# A nanobody against a Lachnospiraceae recombinase

The starting design is a nanobody (VHH) modelled against a resolvase/invertase-type recombinase catalytic domain-containing protein from Lachnospiraceae. Every structure and effect on binding here comes from computational prediction, not measurement.

Target: MILVLVEKAYGFIKSRKSEPVVIDMSAQMHEFAGLNGIDLLDVKVDRQGSYDYDRPKINELMEGLETGTYSLILIRDINDITRDREQQEEFLRQVRDYGGTVVSIYDGPIRIGDDEC

Starting design: QVQLQESGGGLVQAGGSLRLSCAASGTLLSKNFVGWYRQAPGKERELVAGINVLDIGKYADSVKGRFTISRDNAKNTVYLQMNSLKPEDTAVYYCAVYEIPPGRRPGDYVYWGQGTQVTVSS

Folding the sequences together gives this model.
């Protein structure tokens, strides 16, 4: 397979499940990235109980976008970022404003504003 | 319940063109990597062209510059435009979609069409 890596990404998983289950989740992200020619730099796992949007793991994720270290955020489900629907929309806007894209490994790219006009 | 239907194959003279189509049901091609593969008799199936979730196309060296992959999300269809065909392009062409289900296991989540024959005469 001749795939050229064209976009850098950071993965984000929110889970309190056992280590073997989380390893499988991370492996799925790496498989998705490999299939799509995405340079997956790392997968950050948030094992904390809080779904508060203002938390260290989310802040670290946003800092990497701001500096341009990556332009894609790979997630499983937007609920891993936050369960508050308004905060989900704010997250998507902030990623877009930094020039990034959120991609769900299950549902594909998640866009706001100009997605599929 | 994922179903892929290839069409557009046939017999063509060398130097000619064909356009293959892969229409899907039971999944959205826009959310998944989609590849065109081919298999000639006695050879292993090989990736010819792929289109990723960001609509970026990739090609095998043997077809680069001659083949173009594209996606029409409204029709849930992926195409392979094949130009300047050569006898060595003769093969059964398959489309495949790689859908990762929600779950714990990495694995074989690829769905294949039944294939369409392309025969290039000299």
């Amino acid at each position: 397979m001749i795939l050229v890596l064209v976009e850098k990404a950071y993965g984000f998983i929110k889970s309190r499940k056992s280590e073997p289950v989380v390893i499988d989740m991370s492996a799925q992200m790496h498989e998705f990235a490999g299939l799509n020619g995405i340079d997956l730099l790392d997968v950050k796992v948030d094992r904390q109980g809080s779904y508060d949007y203002d938390r260290p793991k989310i802040n670290e994720l946003m800092e990497g976008l701001e500096t341009g270290t990556y332009s894609l955020i790979l997630i499983r489900d937007i609920n891993d970022i936050t369960r508050d629907r308004e905060q989900q929309e704010e997250f998507l806007r902030q990623v877009r404003d930094y020039g990034g894209t959120v991609v769900s490994i299950y549902d594909g790219p998640i866009r706001i504003g100009d997605d599929e006009c | 319940q994922v179903q892929l239907q290839e069409s557009g194959g046939g017999l063509v003279q060398a130097g000619g063109s064909l356009r293959l189509s892969c229409a899907a049901s039971g999944t959205l091609l826009s959310k998944n990597f989609v590849g065109w593969y081919r298999q000639a008799p006695g050879k292993e199936r090989e990736l010819v062209a792929g289109i990723n979730v960001l609509d970026i196309g990739k090609y095998a060296d043997s077809v680069k510059g001659r083949f173009t992959i594209s996606r029409d999300n409204a029709k849930n269809t992926v195409y392979l435009q094949m130009n300047s065909l050569k006898p060595e392009d003769t093969a059964v062409y398959y489309c495949a979609v790689y859908e990762i289900p929600p779950g714990r296991r990495p694995g074989d989540y690829v769905y294949w069409g039944q294939g369409t024959q392309v025969t290039v005469s000299s």

Numbering is sequential along each chain and follows no antibody scheme. The binder sits along a target helix and the neighboring strands and loop. In CDR1, K31 lies against target D107 and F33 against target L35. In CDR2, N52 and V53 hydrogen-bond with target N36, V53 also touches target F32, and L54, I56 and K58 reach target L72, V6 and V4, respectively. In CDR3, Y98 meets target L35, while I100, P101 and P102 together cover target Q28, F32 and Y106.

## CDR1, CDR3 and the strand-facing edge

The first candidate, N32H+R104L, outperforms the starting design in silico. Binder H32 grazes target Y106, where asparagine has no steady contact, and L104 rests against target D24, which arginine only brushes. Binder K31 also gains a salt bridge to target D107, and binder Y109 settles against target E31. The benefit may therefore be partly indirect, and it cannot be assigned to either replacement. Both are carried into the working design.

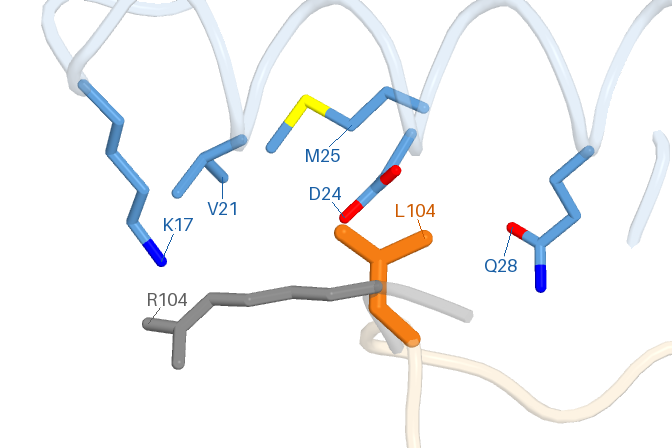
R104L beside target D24, M25 and Q28, with the old side chain gray, the new one orange and target residues blue. Each close-up shows one of several predicted models, with close polar atoms joined by dashes; the text counts only contacts that most of the models share.

With L54V+K58I, predicted binding is weaker than for the working design. The shorter valine keeps only a light touch on target L72, and I58 merely skims target I2, where lysine by now has no steady partner. The salt bridge from binder K31 to target D107 also disappears. These losses plausibly outweigh the faint new contact.

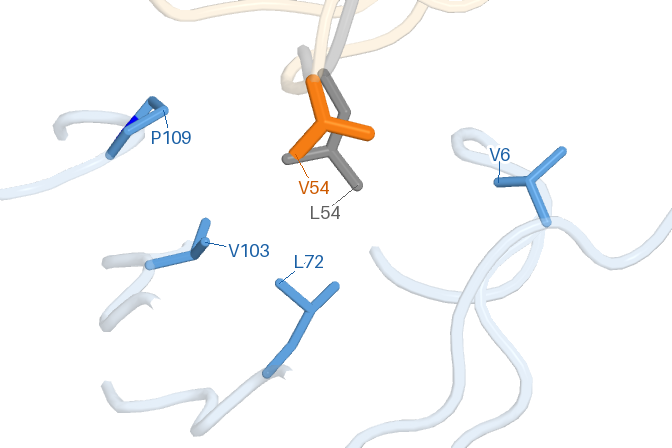
L54V near target V6, L72, V103 and P109.

F33I+P101T scores below the working design. Isoleucine retains the contact with target L35 and adds target N36, while threonine preserves proline's backbone hydrogen bond to target Q28. Binder I100 even regains target Y106. The contacts do not explain the decline.

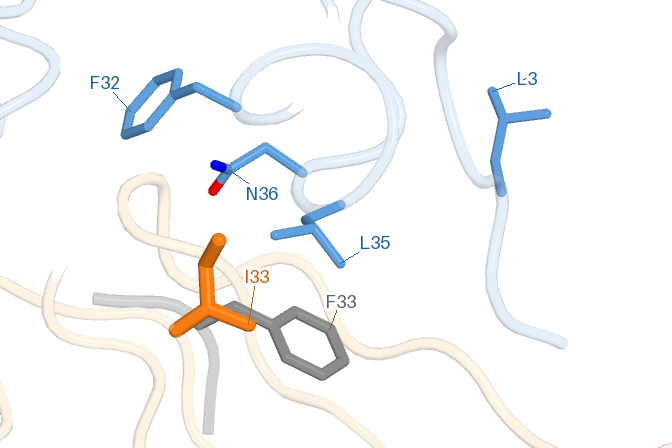
F33I with target F32, L35 and N36.

## CDR2 and the end of the target helix

V53P+I56A comes out far behind in the prediction. In the working design, V53 nestles against target F32 and N36 and hydrogen-bonds to the latter through its backbone, while I56 no longer has a steady contact. The candidate cannot be placed reliably. Proline lacks an amide hydrogen and restricts the backbone, so it may disturb that bond or the loop's shape.

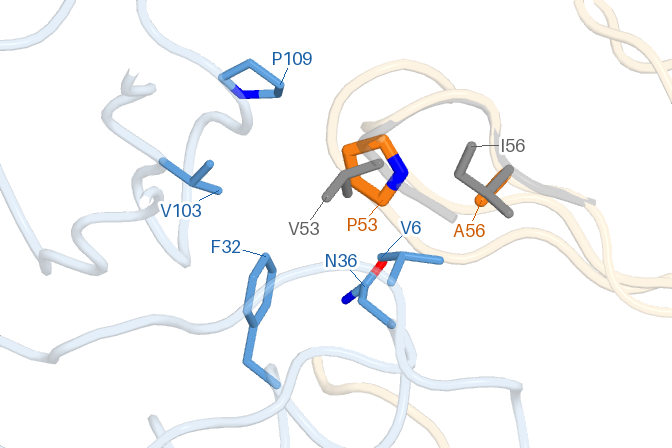
V53P+I56A laid onto the working design's pose, near target V6, F32 and N36.

L54D+Y109F underperforms by a wide margin in silico. Binder L54 normally touches target L72 and binder Y109 touches target E31, but the candidate has no dependable pose. Putting a carboxylate beside a nonpolar leucine is probably costly, although loss of the tyrosine hydroxyl could contribute too.

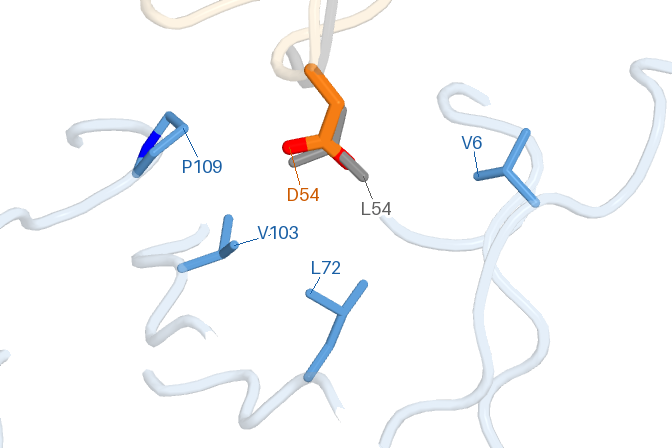
L54D overlaid on the working design's pose, facing target V6, L72 and V103.

Predicted binding is much weaker for V53K+L104F. No clear arrangement takes the place of valine's contacts with target F32 and N36 or leucine's with target D24. Lysine brings a long, charged chain to a largely nonpolar spot, a likely mismatch, though its effect cannot be separated from that of the bulkier F104.

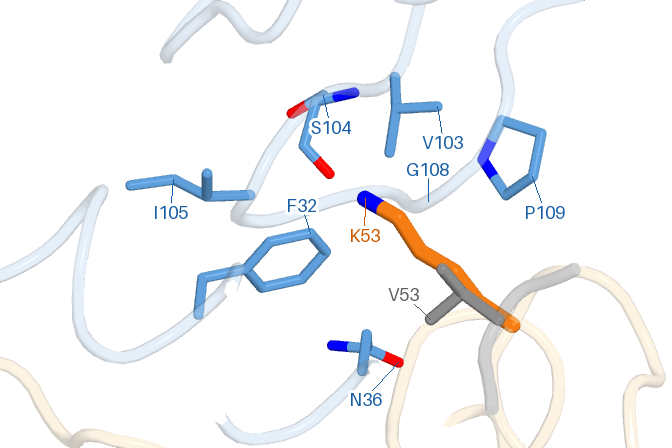
V53K placed on the working design's pose among target F32, N36, V103 and P109.

H32M+V53L also scores far below the working design, and its position on the target is uncertain. Binder H32 has only a glancing contact with target Y106 to lose, whereas V53 is closely engaged with target F32 and N36. Leucine keeps the hydrophobic character, which suggests that size and branching matter at position 53 as well.

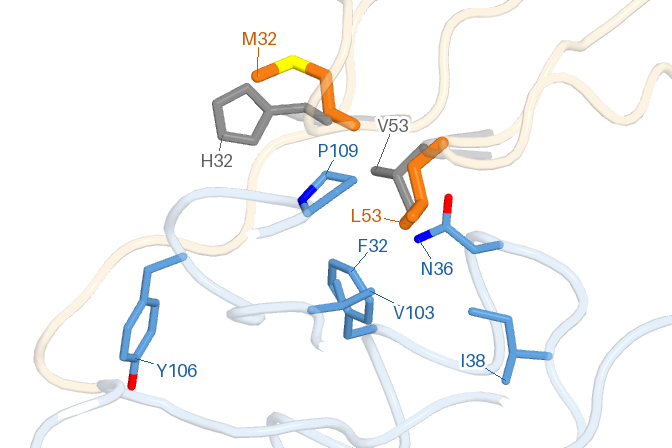
H32M+V53L with target F32, N36, V103 and Y106.

## CDR3 along the helix and loop

F33S+P102F falls far behind in the prediction. The original residues lean on target L35 and Y106, respectively, and the candidate finds no convincing fit. Serine removes most of the nonpolar surface offered to that leucine, while phenylalanine adds bulk and lifts proline's restraint on CDR3. Either could be responsible.

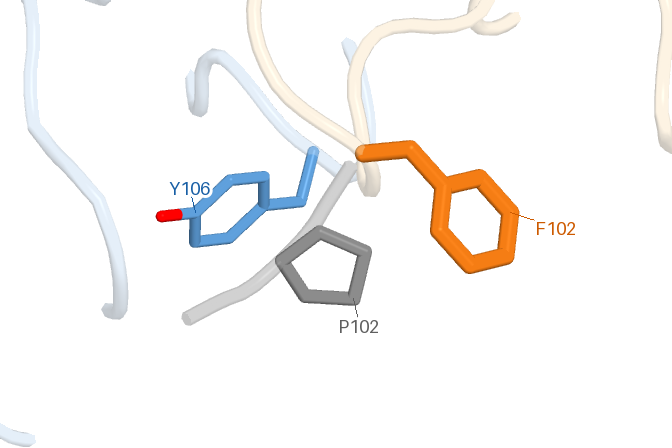
P102F laid onto the working design's pose beside target Y106.

I100R+L104M underperforms the working design in silico. Binder I100 spans target Q28, E31 and F32; arginine keeps Q28 and forms a salt bridge with E31, but lets go of F32. Methionine fails to hold leucine's contact with target D24, and the backbone bond from binder P101 to target Q28 is lost. The new charge pair apparently does not repay these losses.

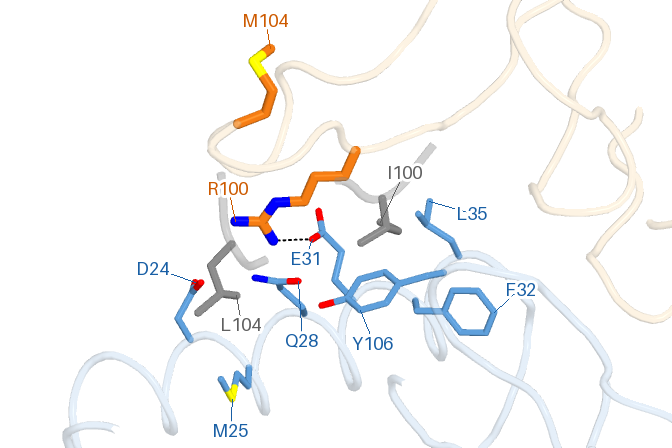
I100R+L104M along target D24, Q28, E31 and F32.

## Around target F32, L35 and N36

For V53M+L54M, predicted binding is far weaker. Valine's fit against target F32 and N36 and leucine's against target L72 give way to an unresolved pose. Methionine is nonpolar but longer and more flexible than either, so hydrophobicity alone seems insufficient on this stretch of CDR2.

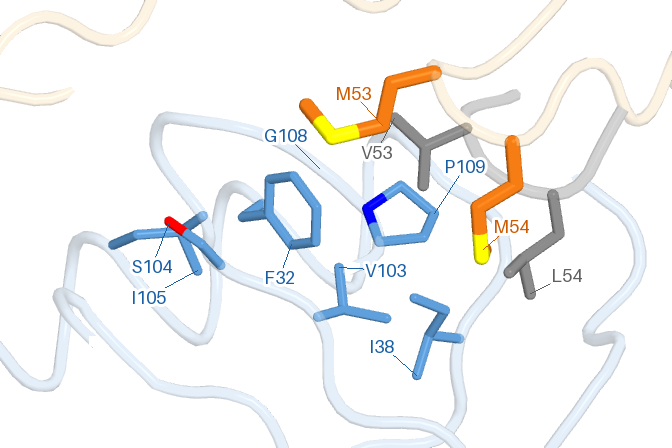
V53M+L54M near target F32, I38, V103 and P109.

N52P+Y98R scores far below the working design. Binder N52 ordinarily hydrogen-bonds to the backbone of target N36, and Y98 lies against target L35. The candidate has no trustworthy pose to inspect, but proline cannot supply asparagine's hydrogen bond, and arginine may cover a leucine less well than a ring does.

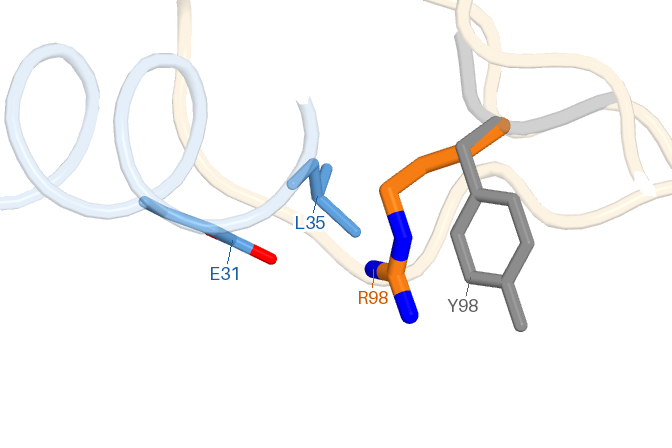
Y98R superimposed on the working design's pose, with target E31 and L35.

F33I+V53L underperforms heavily in silico. Both replacements affect the patch that meets target F32, L35 and N36, and no settled placement emerges. F33I retains a pose and costs less when paired with P101T, so suspicion falls on V53L, though neither candidate isolates it.

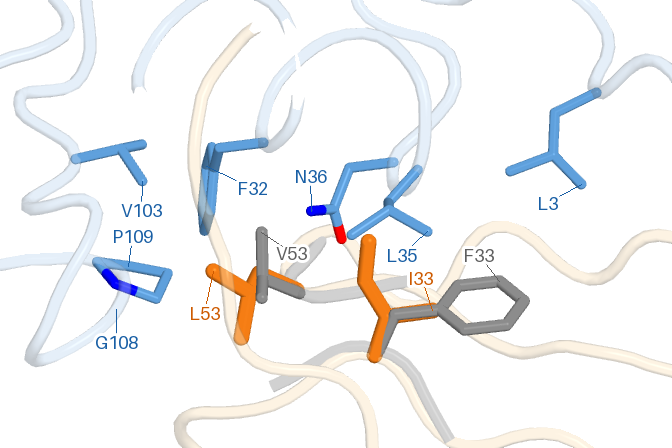
F33I+V53L laid onto the working design's pose around target F32, L35 and N36.

N52M+V53R ends up a long way behind in the prediction. The original pair grips target N36 through both its backbone and its side chain, whereas the candidate cannot be positioned with confidence. Methionine lacks asparagine's polar amide, and arginine is probably too large and too polar for valine's place beside target F32.

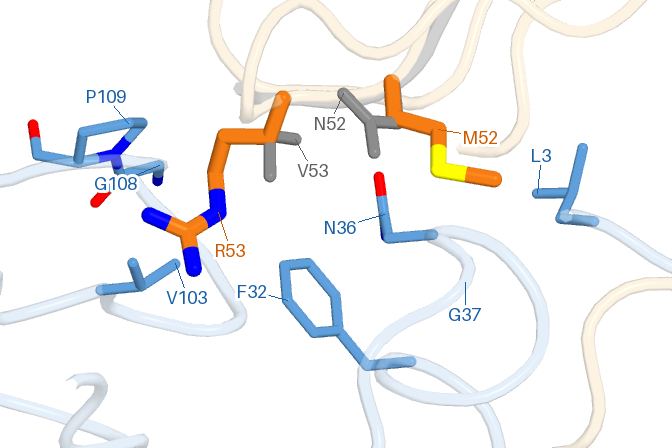
N52M+V53R overlaid on the working design's pose near target F32, N36 and G37.

V53I+Y109I gives much weaker predicted binding. Isoleucine keeps target F32 and the backbone bond to target N36, but trades valine's packing against that asparagine for target V103 and P109, and the pose shifts. Binder I109 loses tyrosine's contact with target E31. Even one extra carbon at position 53 may displace the nanobody, though the lost tyrosine could also be the cause.

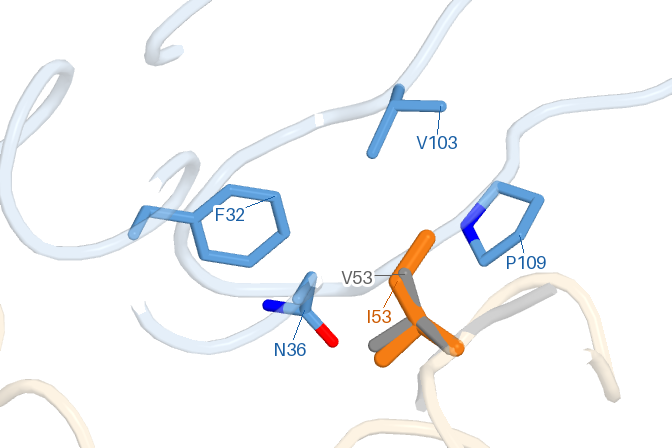
V53I among target F32, N36, V103 and P109.

I56T+Y98H comes out ahead in the prediction. Histidine rests on target L35 as tyrosine does, and position 56 has no steady contact before or after. Elsewhere, binder I100 picks up target Y106, while binder Y109 leaves target E31. The smaller ring may let CDR3 settle differently, and threonine may suit an unengaged position, but the contacts give no clear reason. Both replacements join the working design.

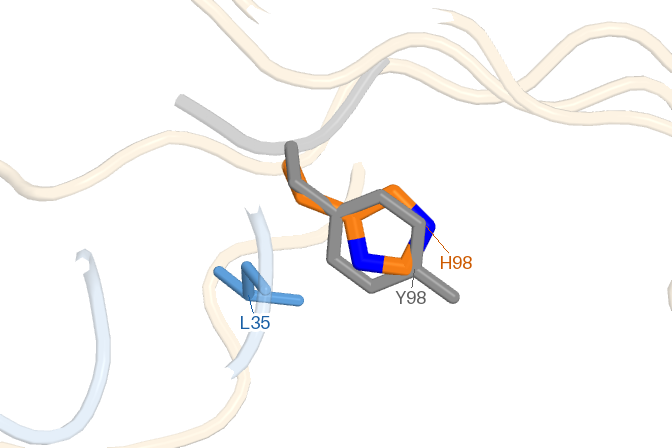
Y98H beside target L35.

Against this updated working design, F33L+N52D scores far lower. Binder F33 covers target L35 and N52 bonds to the backbone of target N36; with both replaced, the pose becomes unreliable. Aspartate resembles asparagine in shape but is charged and has no side-chain hydrogen to donate, and leucine lacks the flat ring. Either difference could matter.

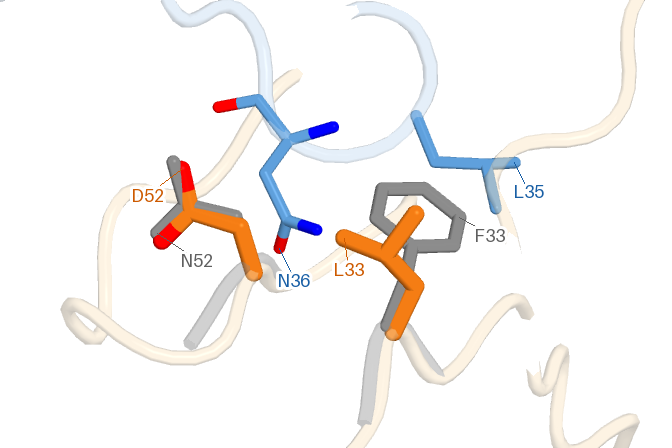
F33L+N52D laid onto the working design's pose at target L35 and N36.

## The whole interface

The best design is N32H+I56T+Y98H+R104L. Its predicted binding is much stronger than that of the starting design, and its interface is modelled with moderate confidence.

Final design: QVQLQESGGGLVQAGGSLRLSCAASGTLLSKHFVGWYRQAPGKERELVAGINVLDTGKYADSVKGRFTISRDNAKNTVYLQMNSLKPEDTAVYYCAVHEIPPGLRPGDYVYWGQGTQVTVSS

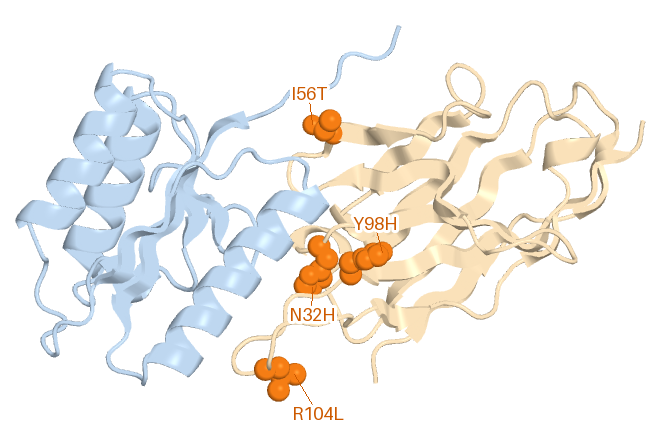
The final complex, with the target pale blue, the binder pale orange and side chains that differ from the start as orange spheres.

The predictions favor a binder that fits closely around target F32, L35 and N36. That means a hydrogen-bonding asparagine at binder position 52, a compact valine at 53, and rings at 33 and 98, here phenylalanine and histidine. Every candidate that replaces V53 falls far behind, whether the newcomer is charged, larger and nonpolar, or proline, although each also carries a second replacement.

Along the rest of the site, the favored design has hydrophobic I100 across target Q28, E31, F32 and Y106, and P102 against target Y106. The backbones of binder P101 and L104 hydrogen-bond to target Q28, binder P106 rests on target D24 and A27, and the positive K31 pairs with target D107. Binder D108 sits close to the like-charged target E31, a possible liability that remains untested.

The modelled gains come from paired replacements that leave F33, N52, V53 and I100 intact. The predictions argue against added bulk or charge at 53, against giving up the amide at 52 or the ring at 33, and against buying a salt bridge at 100 at the cost of packing. They also favor keeping leucine at 54, even though it is not among the final design's steady contacts.